User: The target is an ArsR family DNA-binding transcriptional regulator from the Terrabacteria group, and the binder is a nanobody. Where do they meet?

Target: MSEDVFKALADPTRRTILDELVDRDGQSLFEICSRLAMKHGLALSRQAVSQHLAVLEAAGLVVPRREGRYKFHDLDTRPLDQIVTRWLTPRAPQATPASPAPGTHPTPEAPESTP

Starting nanobody: QLQLVESGGGLVQAGGSMRLSCAASGSLSGSISGWHRQAPGKQRELVAAIDDGETNYDDSVKGRFTISRDNTKNTVYLQMNSLKVEDTAVYYCARGLLTTGGRLYWGQGTQVTVSS

Co-folded model of the target and the binder:
């Protein structure tokens, strides 16, 4: 859900969790806790970090994965594509019908936009 | 006011062993502790972390280093085996109380030099 992604990104701790998963993907809960505490000065309980991870999971930005009895958290950036599509993707040039009827303006191409 | 005092650093030959200690002025219960290192010209990096029940290690030290703690002495240890020249760094102990947004405390650091 697009609203879930924006909610998930609004919290600085959750953004820090995502940064750590970019640096090293597939972390256990304690690995995330230890990195938050030791690298970022965020000495949060496992319960607090787990609640943040639940919000990230609901947004699809974190995907849990089990290997044996261990749970790992994988980064999935695909939900961020809505941001890219909405605000960061350049508009493709429209092939304007270049047959202007009298009084219709052709869309000129700037010479600098050619290779 | 929490104080952390590292000890046990020094000069050691490659392949050797060394144990660092980090004595805390208060109880370790409900806290997370860690060892960091900073080599000259490099950023400080997390080496190992421990809380009441779990440990975590940087990949570069797994199988060679062991973090442990003694709650009766309020002390965290780093046992370093099979030392390499690239382990040369200032080692810092850190501790945080596990609360929402808790504060992290640091020791002064202890030099470890591994000679070839």
């Amino acid at each position: 859900m697009s609203e879930d992604v924006f909610k998930a990104l609004a919290d600085p701790t959750r953004r820090t969790i995502l940064d750590e998963l970019v640096d090293r993907d597939g972390q256990s809960l304690f690995e995330i806790c230890s990195r938050l505490a030791m690298k970022h000065g965020l000495a949060l309980s496992r319960q607090a970090v787990s609640q943040h991870l639940a919000v990230l999971e609901a947004a699809g930005l974190v995907v849990p994965r089990r290997e044996g009895r261990y749970k790992f958290h994988d980064l999935d950036t695909r939900p961020l594509d809505q941001i890219v599509t909405r605000w960061l993707t350049p508009r493709a040039p429209q092939a304007t019908p270049a047959s202007p009827a009298p009084g219709t303006h052709p869309t000129p191409e700037a010479p600098e936009s050619t290779p | 006011q929490l104080q952390l005092v590292e000890s046990g650093g020094g000069l050691v030959q490659a392949g050797g062993s060394m144990r660092l200690s980090c004595a805390a002025s208060g109880s370790l219960s409900g806290s997370i502790s860690g060892w960091h290192r900073q080599a000259p010209g490099k950023q400080r990096e997390l080496v190992a972390a421990i809380d009441d029940g779990e440990t975590n290690y940087d990949d570069s030290v797994k199988g060679r280093f062991t973090i442990s703690r003694d709650n009766t002495k309020n002390t965290v240890y780093l046992q370093m085996n099979s030392l390499k020249v690239e382990d040369t760094a200032v080692y810092y102990c850190a501790r945080g109380l596990l609360t929402t947004g808790g504060r992290l405390y640091w020791g002064q650091g202890t030099q470890v030099t591994v000679s070839s």

Expert: The site is a helical surface with neighboring loops. Target Phe30 and Met38 offer nonpolar side chains, both contacted by binder Ile32 in CDR1. Acidic CDR2 residues pair with target Arg46, CDR3 lies along the loop around target Ala43, and the framework helps cover Met38. Numbering is sequential along each chain and follows no antibody scheme. The structures are modelled, so every effect on binding is a prediction, not a measurement.

User: What happens with binder Asn56 to Ala?

Expert: It is predicted to bind better and becomes the parent, the design that further substitutions build on. This CDR2 position loses its hydrogen bond to target Ser34 but still touches target Phe30 and Glu31, while binder Ala49 gains contact with Phe30. A smaller side chain may let the nanobody settle closer to the ring.

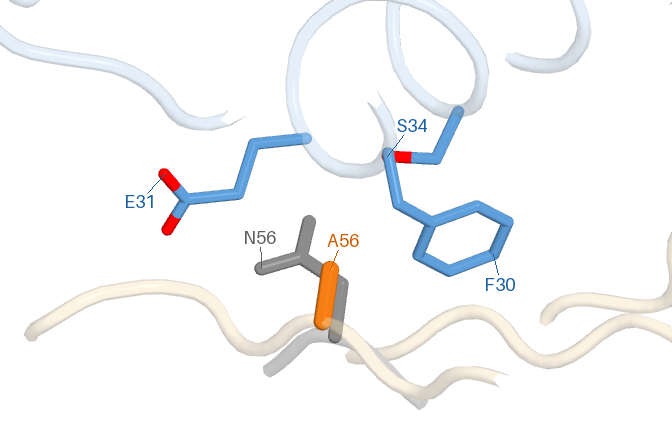
Binder Asn56 to Ala beside target Phe30, Glu31 and Ser34, with the old side chain gray, the new one orange and target residues blue. The close-ups each come from a single predicted structure, whose polar contacts are dashed; the description keeps to bonds found in a majority of the models.

User: How about binder Asp51 to Phe with Gly96 to Leu?

Expert: Computed binding goes down sharply, and no reliable pose emerges. In the parent, Asp51 in CDR2 forms a salt bridge with target Arg46, and Gly96 in CDR3 grazes target Met38. Phenylalanine cannot supply that charge and leucine may crowd the interface, but their effects cannot be separated.

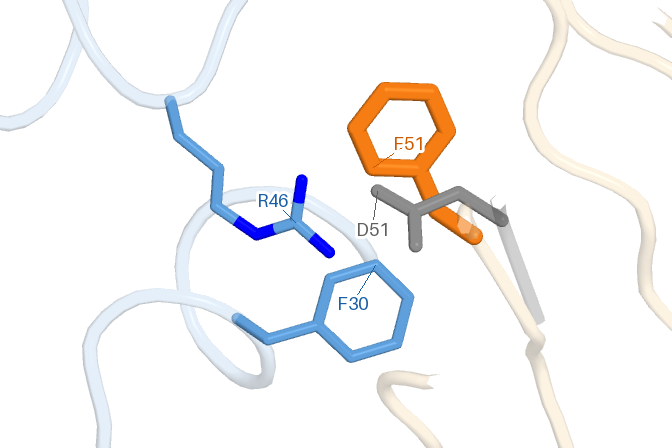
Binder Asp51 to Phe, laid onto the parent's pose, with target Phe30 and Arg46.

User: And binder Ala49 to Ser plus Ile50 to Trp?

Expert: The modelled interaction gets weaker, so the parent stays. Within CDR2, Ser49 keeps contact with target Phe30 and adds a hydrogen bond to target Ser34, while Trp50 hardly reaches Phe30, like the isoleucine before it. Binder Ile32 loses contact with target Ala37, and binder Glu54 with target Arg46. Those losses may outweigh the new bond.

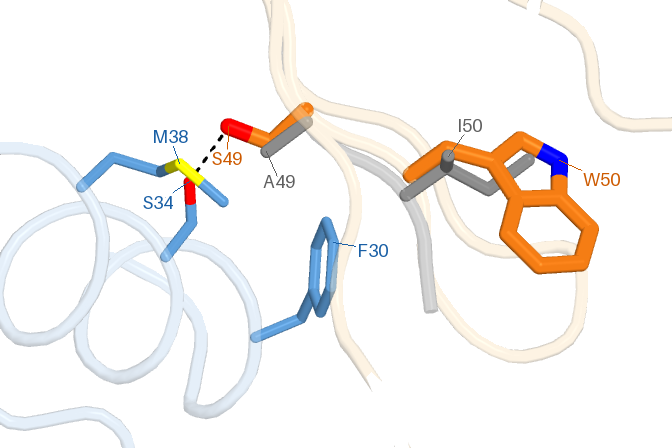
Binder Ala49 to Ser and Ile50 to Trp, with target Phe30, Ser34 and Met38.

User: What do Ala94 to Asp and Leu104 to Tyr do in the binder's CDR3?

Expert: Together they are predicted to be very harmful, leaving the nanobody without a dependable placement. In the parent, Leu104 rests against target Met38 and Ala94 just brushes it. A charge and a larger, more polar ring plausibly suit that greasy side chain poorly, though either could be responsible.

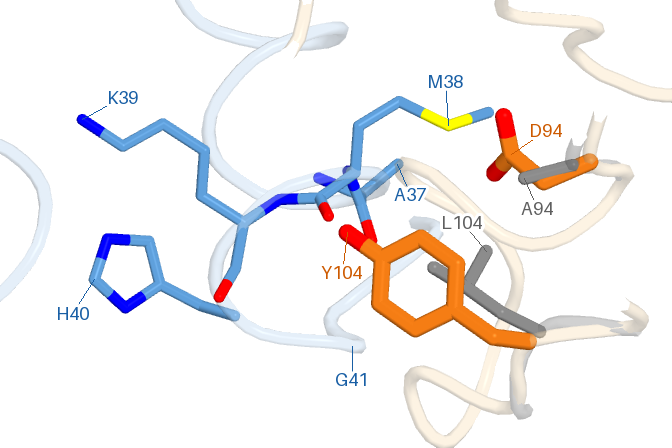
Binder Ala94 to Asp and Leu104 to Tyr, laid onto the parent's pose, with target Ala37 through Gly41.

User: What about binder Gly53 to Glu with Glu54 to Asp?

Expert: This variant is predicted to bind more tightly, and both CDR2 substitutions enter the parent. Gly53 scarcely reaches target Arg46, whereas Glu53 lies against it and forms a salt bridge. The shorter Asp54 keeps contact with target Phe30 but no longer rests against Arg46. The new charge pair is the likely benefit, although this step does not isolate it.

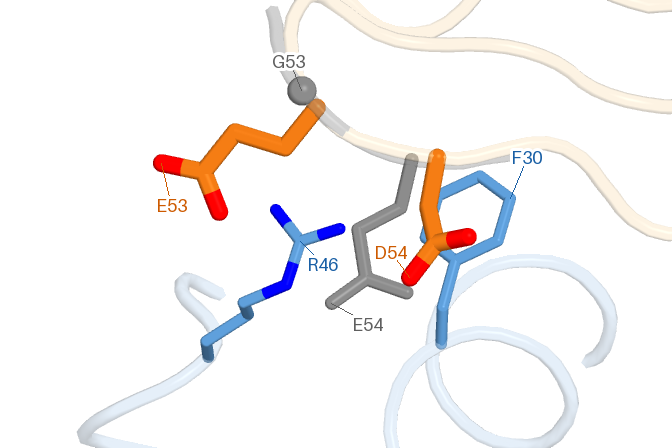
Binder Gly53 to Glu and Glu54 to Asp, with target Phe30 and Arg46.

User: How does binder Gly34 to Tyr with Asp51 to Tyr fare?

Expert: It is predicted to bind far worse, and its pose is uncertain. Tyr51 removes an acid that pairs with target Arg46. In CDR1, Tyr34 puts a large ring where glycine lightly touches target Met38. Lost charge pairing, crowding or both could explain the result.

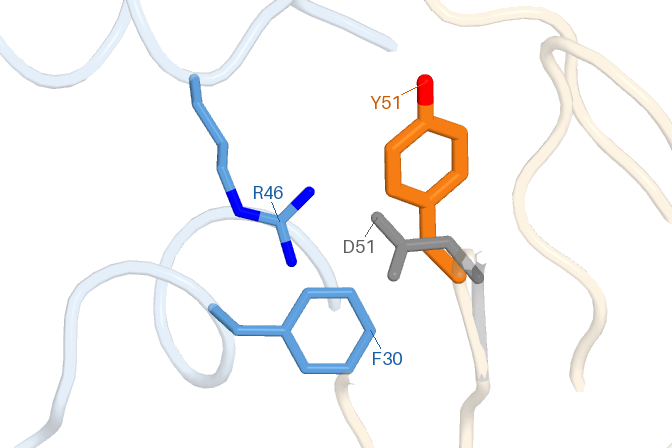
Binder Asp51 to Tyr, laid onto the parent's pose, with target Phe30 and Arg46.

User: And binder Ser33 to Val with Thr55 to Ala?

Expert: The pair is predicted to be harmless but brings no clear gain, so it is not kept. Before and after, position 33 in CDR1 only skims target Met38, and position 55 in CDR2 only skims target Phe30. Such marginal roles may explain the tolerance, even though binder Ala49 loses its Phe30 contact.

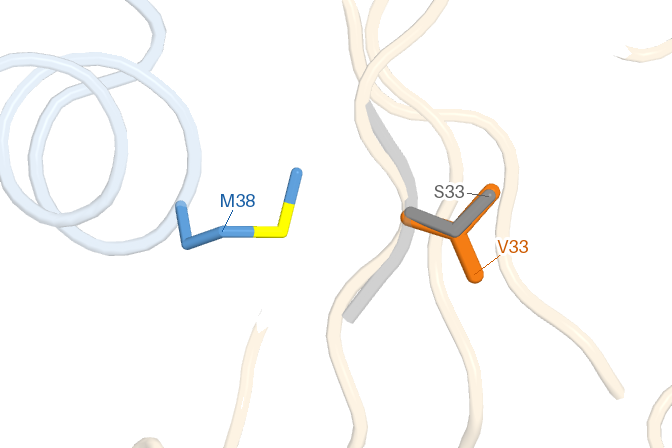
Binder Ser33 to Val, with target Met38.

User: What follows from binder Ser31 to Asn and Leu98 to Val?

Expert: Computed binding stays about level, and the parent is unchanged. Neither residue at position 31 in CDR1 holds a consistent target contact. In CDR3, Leu98 touches target Ala43 and Leu44, while Val98 touches Ala43 and Ser45, which looks like an even trade.

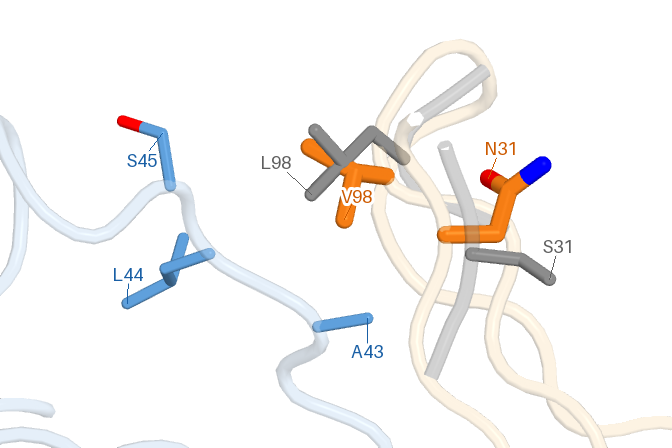
Binder Ser31 to Asn and Leu98 to Val, with target Ala43, Leu44 and Ser45.

User: What if binder Asp51 to Phe comes with Gly102 to Val?

Expert: The modelled interaction gets much weaker. Val102 in CDR3 turns a glancing approach into contact with target Gly41 and Leu42, and Phe51 still meets target Phe30. However, target Arg46 loses its salt bridges to both binder Asp51 and binder Glu53. Extra nonpolar contact apparently cannot make up for them.

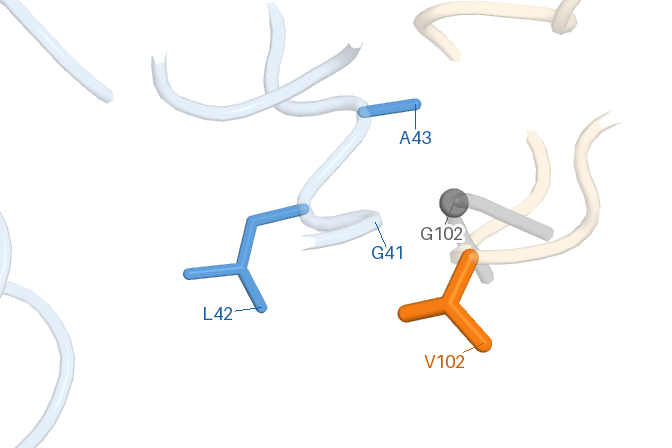
Binder Gly102 to Val, with target Gly41, Leu42 and Ala43.

User: How about binder Glu53 to Arg and Asp54 to Glu?

Expert: That design is predicted to bind more weakly. Arg53 has no stable target contact, as might be expected when a positive charge replaces a partner of target Arg46. Glu54 picks up a salt bridge to Arg46, perhaps compensating in part. Binder Ala49 also loses contact with target Phe30, and binder Lys62 loses the salt bridge it makes to target Glu31 in the parent.

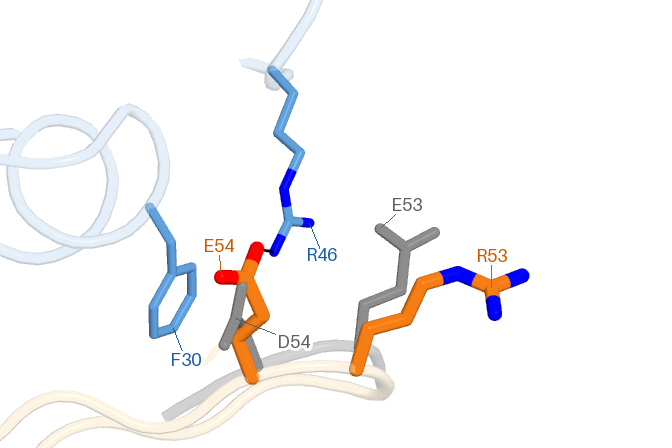
Binder Glu53 to Arg and Asp54 to Glu, with target Phe30 and Arg46.

User: And binder Asp54 to Phe with Leu98 to Met?

Expert: Computed binding goes down a long way. Phe54 touches target Arg46 as well as Phe30, but binder Glu53 stops lying against Arg46, suggesting that the ring displaces it. Met98 exchanges target Ala43 and Leu44 for Ser45 alone, and the bridge from binder Lys62 to target Glu31 disappears. Either substitution could account for the drop.

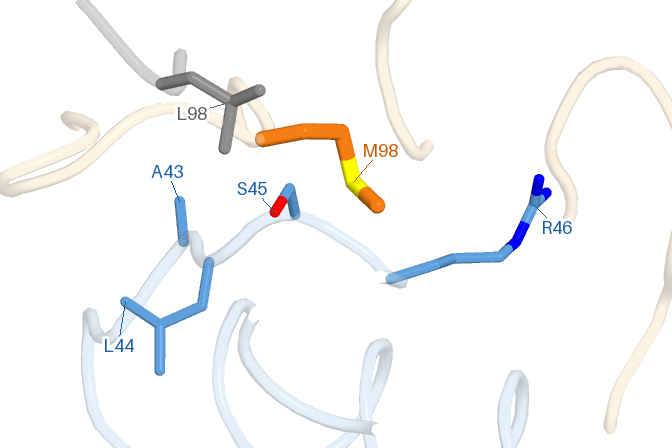
Binder Leu98 to Met, with target Ala43, Leu44, Ser45 and Arg46.

User: What does binder Gly34 to Leu with Glu53 to Gln do?

Expert: This step is predicted to be very harmful. Leu34 reaches target Ser34, but binder Ile32 loses target Ala37 and Met38, and binder Leu104 also loses Met38. The added bulk seems to prop the surfaces apart. Gln53 remains against target Arg46 but, being neutral, cannot keep the salt bridge.

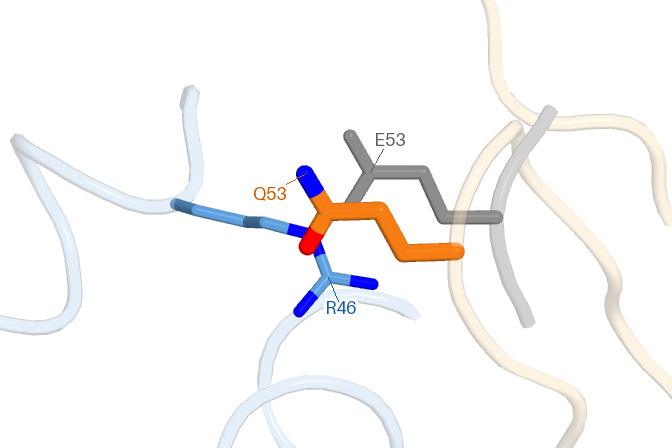
Binder Glu53 to Gln, with target Arg46.

User: What about binder Ile32 to Ala together with Gly34 to Tyr?

Expert: The nanobody is predicted to bind much more weakly, and its pose shifts. Ile32 spans target Phe30, Ser34, Ala37 and Met38, whereas Ala32 merely grazes Phe30. Tyr34 meets target Ser34 and Met38, and binder Ala94 and Trp106 also gain Met38. Yet the bridges from binder Glu53 to target Arg46 and binder Lys62 to target Glu31 break. Moving bulk within CDR1 may pull these charges out of alignment.

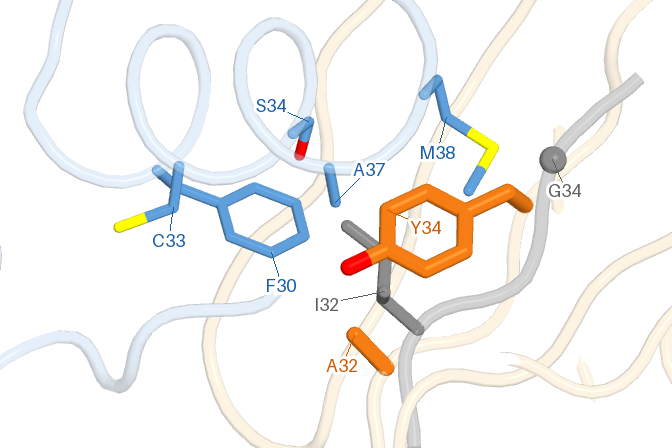
Binder Ile32 to Ala and Gly34 to Tyr, with target Phe30, Cys33, Ser34, Ala37 and Met38.

User: And binder Ala56 to Val alone?

Expert: It is predicted to bind worse, so alanine stays. Valine touches the same target Phe30 and Glu31, and binder Leu104 gains target Ala37. However, binder Ala49 loses Phe30 and binder Lys62 loses its bridge to Glu31. Since alanine outperforms both polar asparagine and nonpolar valine in the predictions, small size probably matters here.

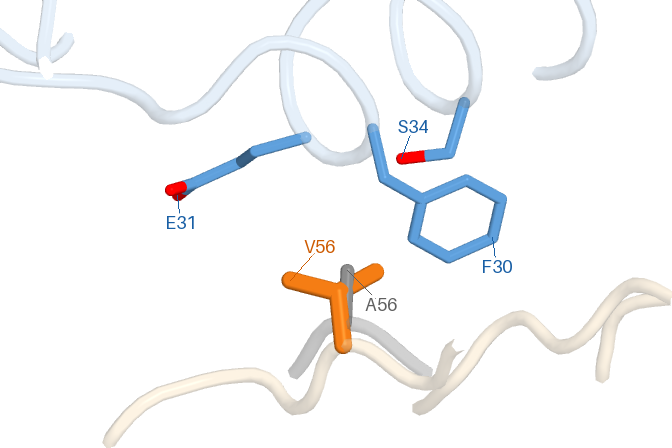
Binder Ala56 to Val, with target Phe30, Glu31 and Ser34.

User: How does binder Gly96 to Ala with Leu98 to Val fare?

Expert: The modelled interaction gets stronger, making this the new parent. Val98 keeps target Ala43 and Leu44 and adds Ser45. Ala96 lightly touches target Ala37 in addition to Met38 and Ala43. Binder Ile32 loses Ala37, and binder Lys62 loses its bridge to target Glu31. Val98 makes little difference when paired with Asn31, so the gain may come from Ala96 or the combination, perhaps through a steadier CDR3.

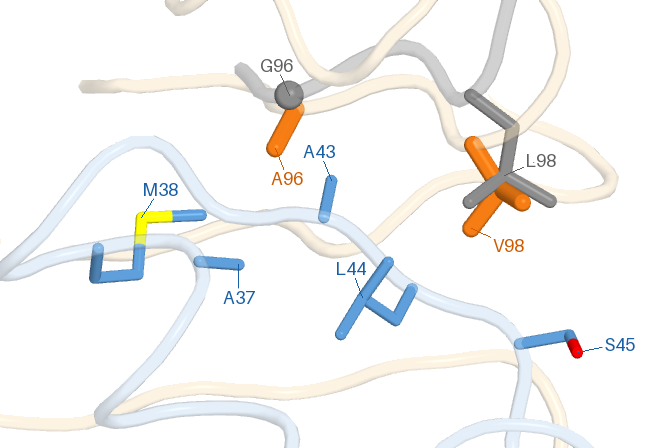
Binder Gly96 to Ala and Leu98 to Val, with target Ala37, Met38, Ala43, Leu44 and Ser45.

User: What happens with binder Ile32 to Leu and Asp51 to Asn?

Expert: Computed binding goes down steeply. Leu32 retains target Phe30, Ser34 and Met38, and Asn51 retains Phe30, but the salt bridge from position 51 to target Arg46 is gone. Asparagine is close to aspartate in size, so this points toward the missing charge, although leucine's different shape may contribute.

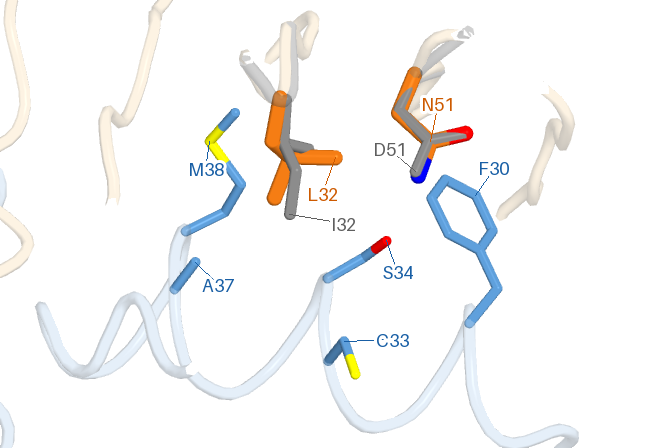
Binder Ile32 to Leu and Asp51 to Asn, with the parent laid onto the new pose beside target Phe30, Cys33, Ser34, Ala37 and Met38.

User: And binder Asp51 to Ile with Asp54 to Tyr?

Expert: This variant is predicted to bind far worse, with no trustworthy pose. In the current parent, both aspartates touch target Phe30 and form salt bridges with target Arg46. Replacing them with larger, uncharged side chains probably dismantles much of that arrangement.

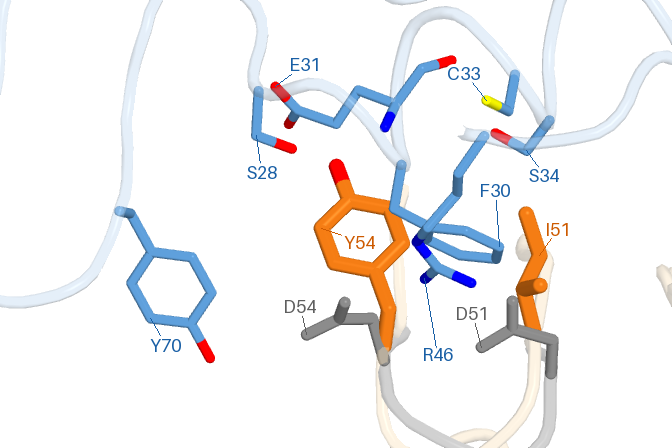
Binder Asp51 to Ile and Asp54 to Tyr, laid onto the parent's pose, with target residues including Phe30, Glu31, Ser34 and Arg46.

User: Which design comes out best overall?

Expert: The one carrying binder Gly53 to Glu, Glu54 to Asp, Asn56 to Ala, Gly96 to Ala and Leu98 to Val. It is predicted to bind far better than the starting nanobody, and its interface is modelled with confidence.

Final nanobody: QLQLVESGGGLVQAGGSMRLSCAASGSLSGSISGWHRQAPGKQRELVAAIDDEDTAYDDSVKGRFTISRDNTKNTVYLQMNSLKVEDTAVYYCARALVTTGGRLYWGQGTQVTVSS

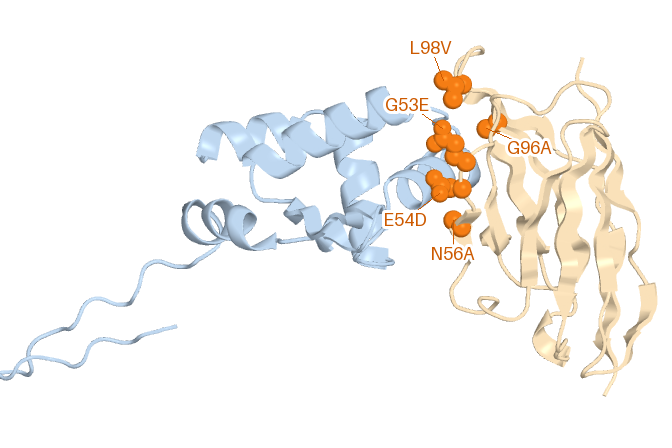
The whole final complex, with the target pale blue, the binder pale orange and side chains that differ from the start as orange spheres.

User: What does this target want from a binder?

Expert: The predictions favor an acidic CDR2, with binder Asp51, Glu53 and Asp54 gathered around target Arg46. Every variant lacking Asp51 is predicted to bind far worse, though each carries a second substitution. Beside target Phe30, they favor small side chains, most clearly binder Ala56 and possibly Ala49.

Around target Met38, the favored design keeps nonpolar binder Ile32, Leu46 and Leu104, while binder His36 hydrogen bonds to the Met38 backbone. Binder Asp59 pairs with target Arg24, although these framework positions are untested. In CDR3, compact Ala96 and Val98 together suit the surface around target Ala43 to Ser45.

The predictions argue against neutralizing or reversing the CDR2 acids, enlarging binder Gly34 or Ala56, and bringing charge or bulk close to target Met38. Added contacts appear to be of little use when they cost the salt bridges to target Arg46.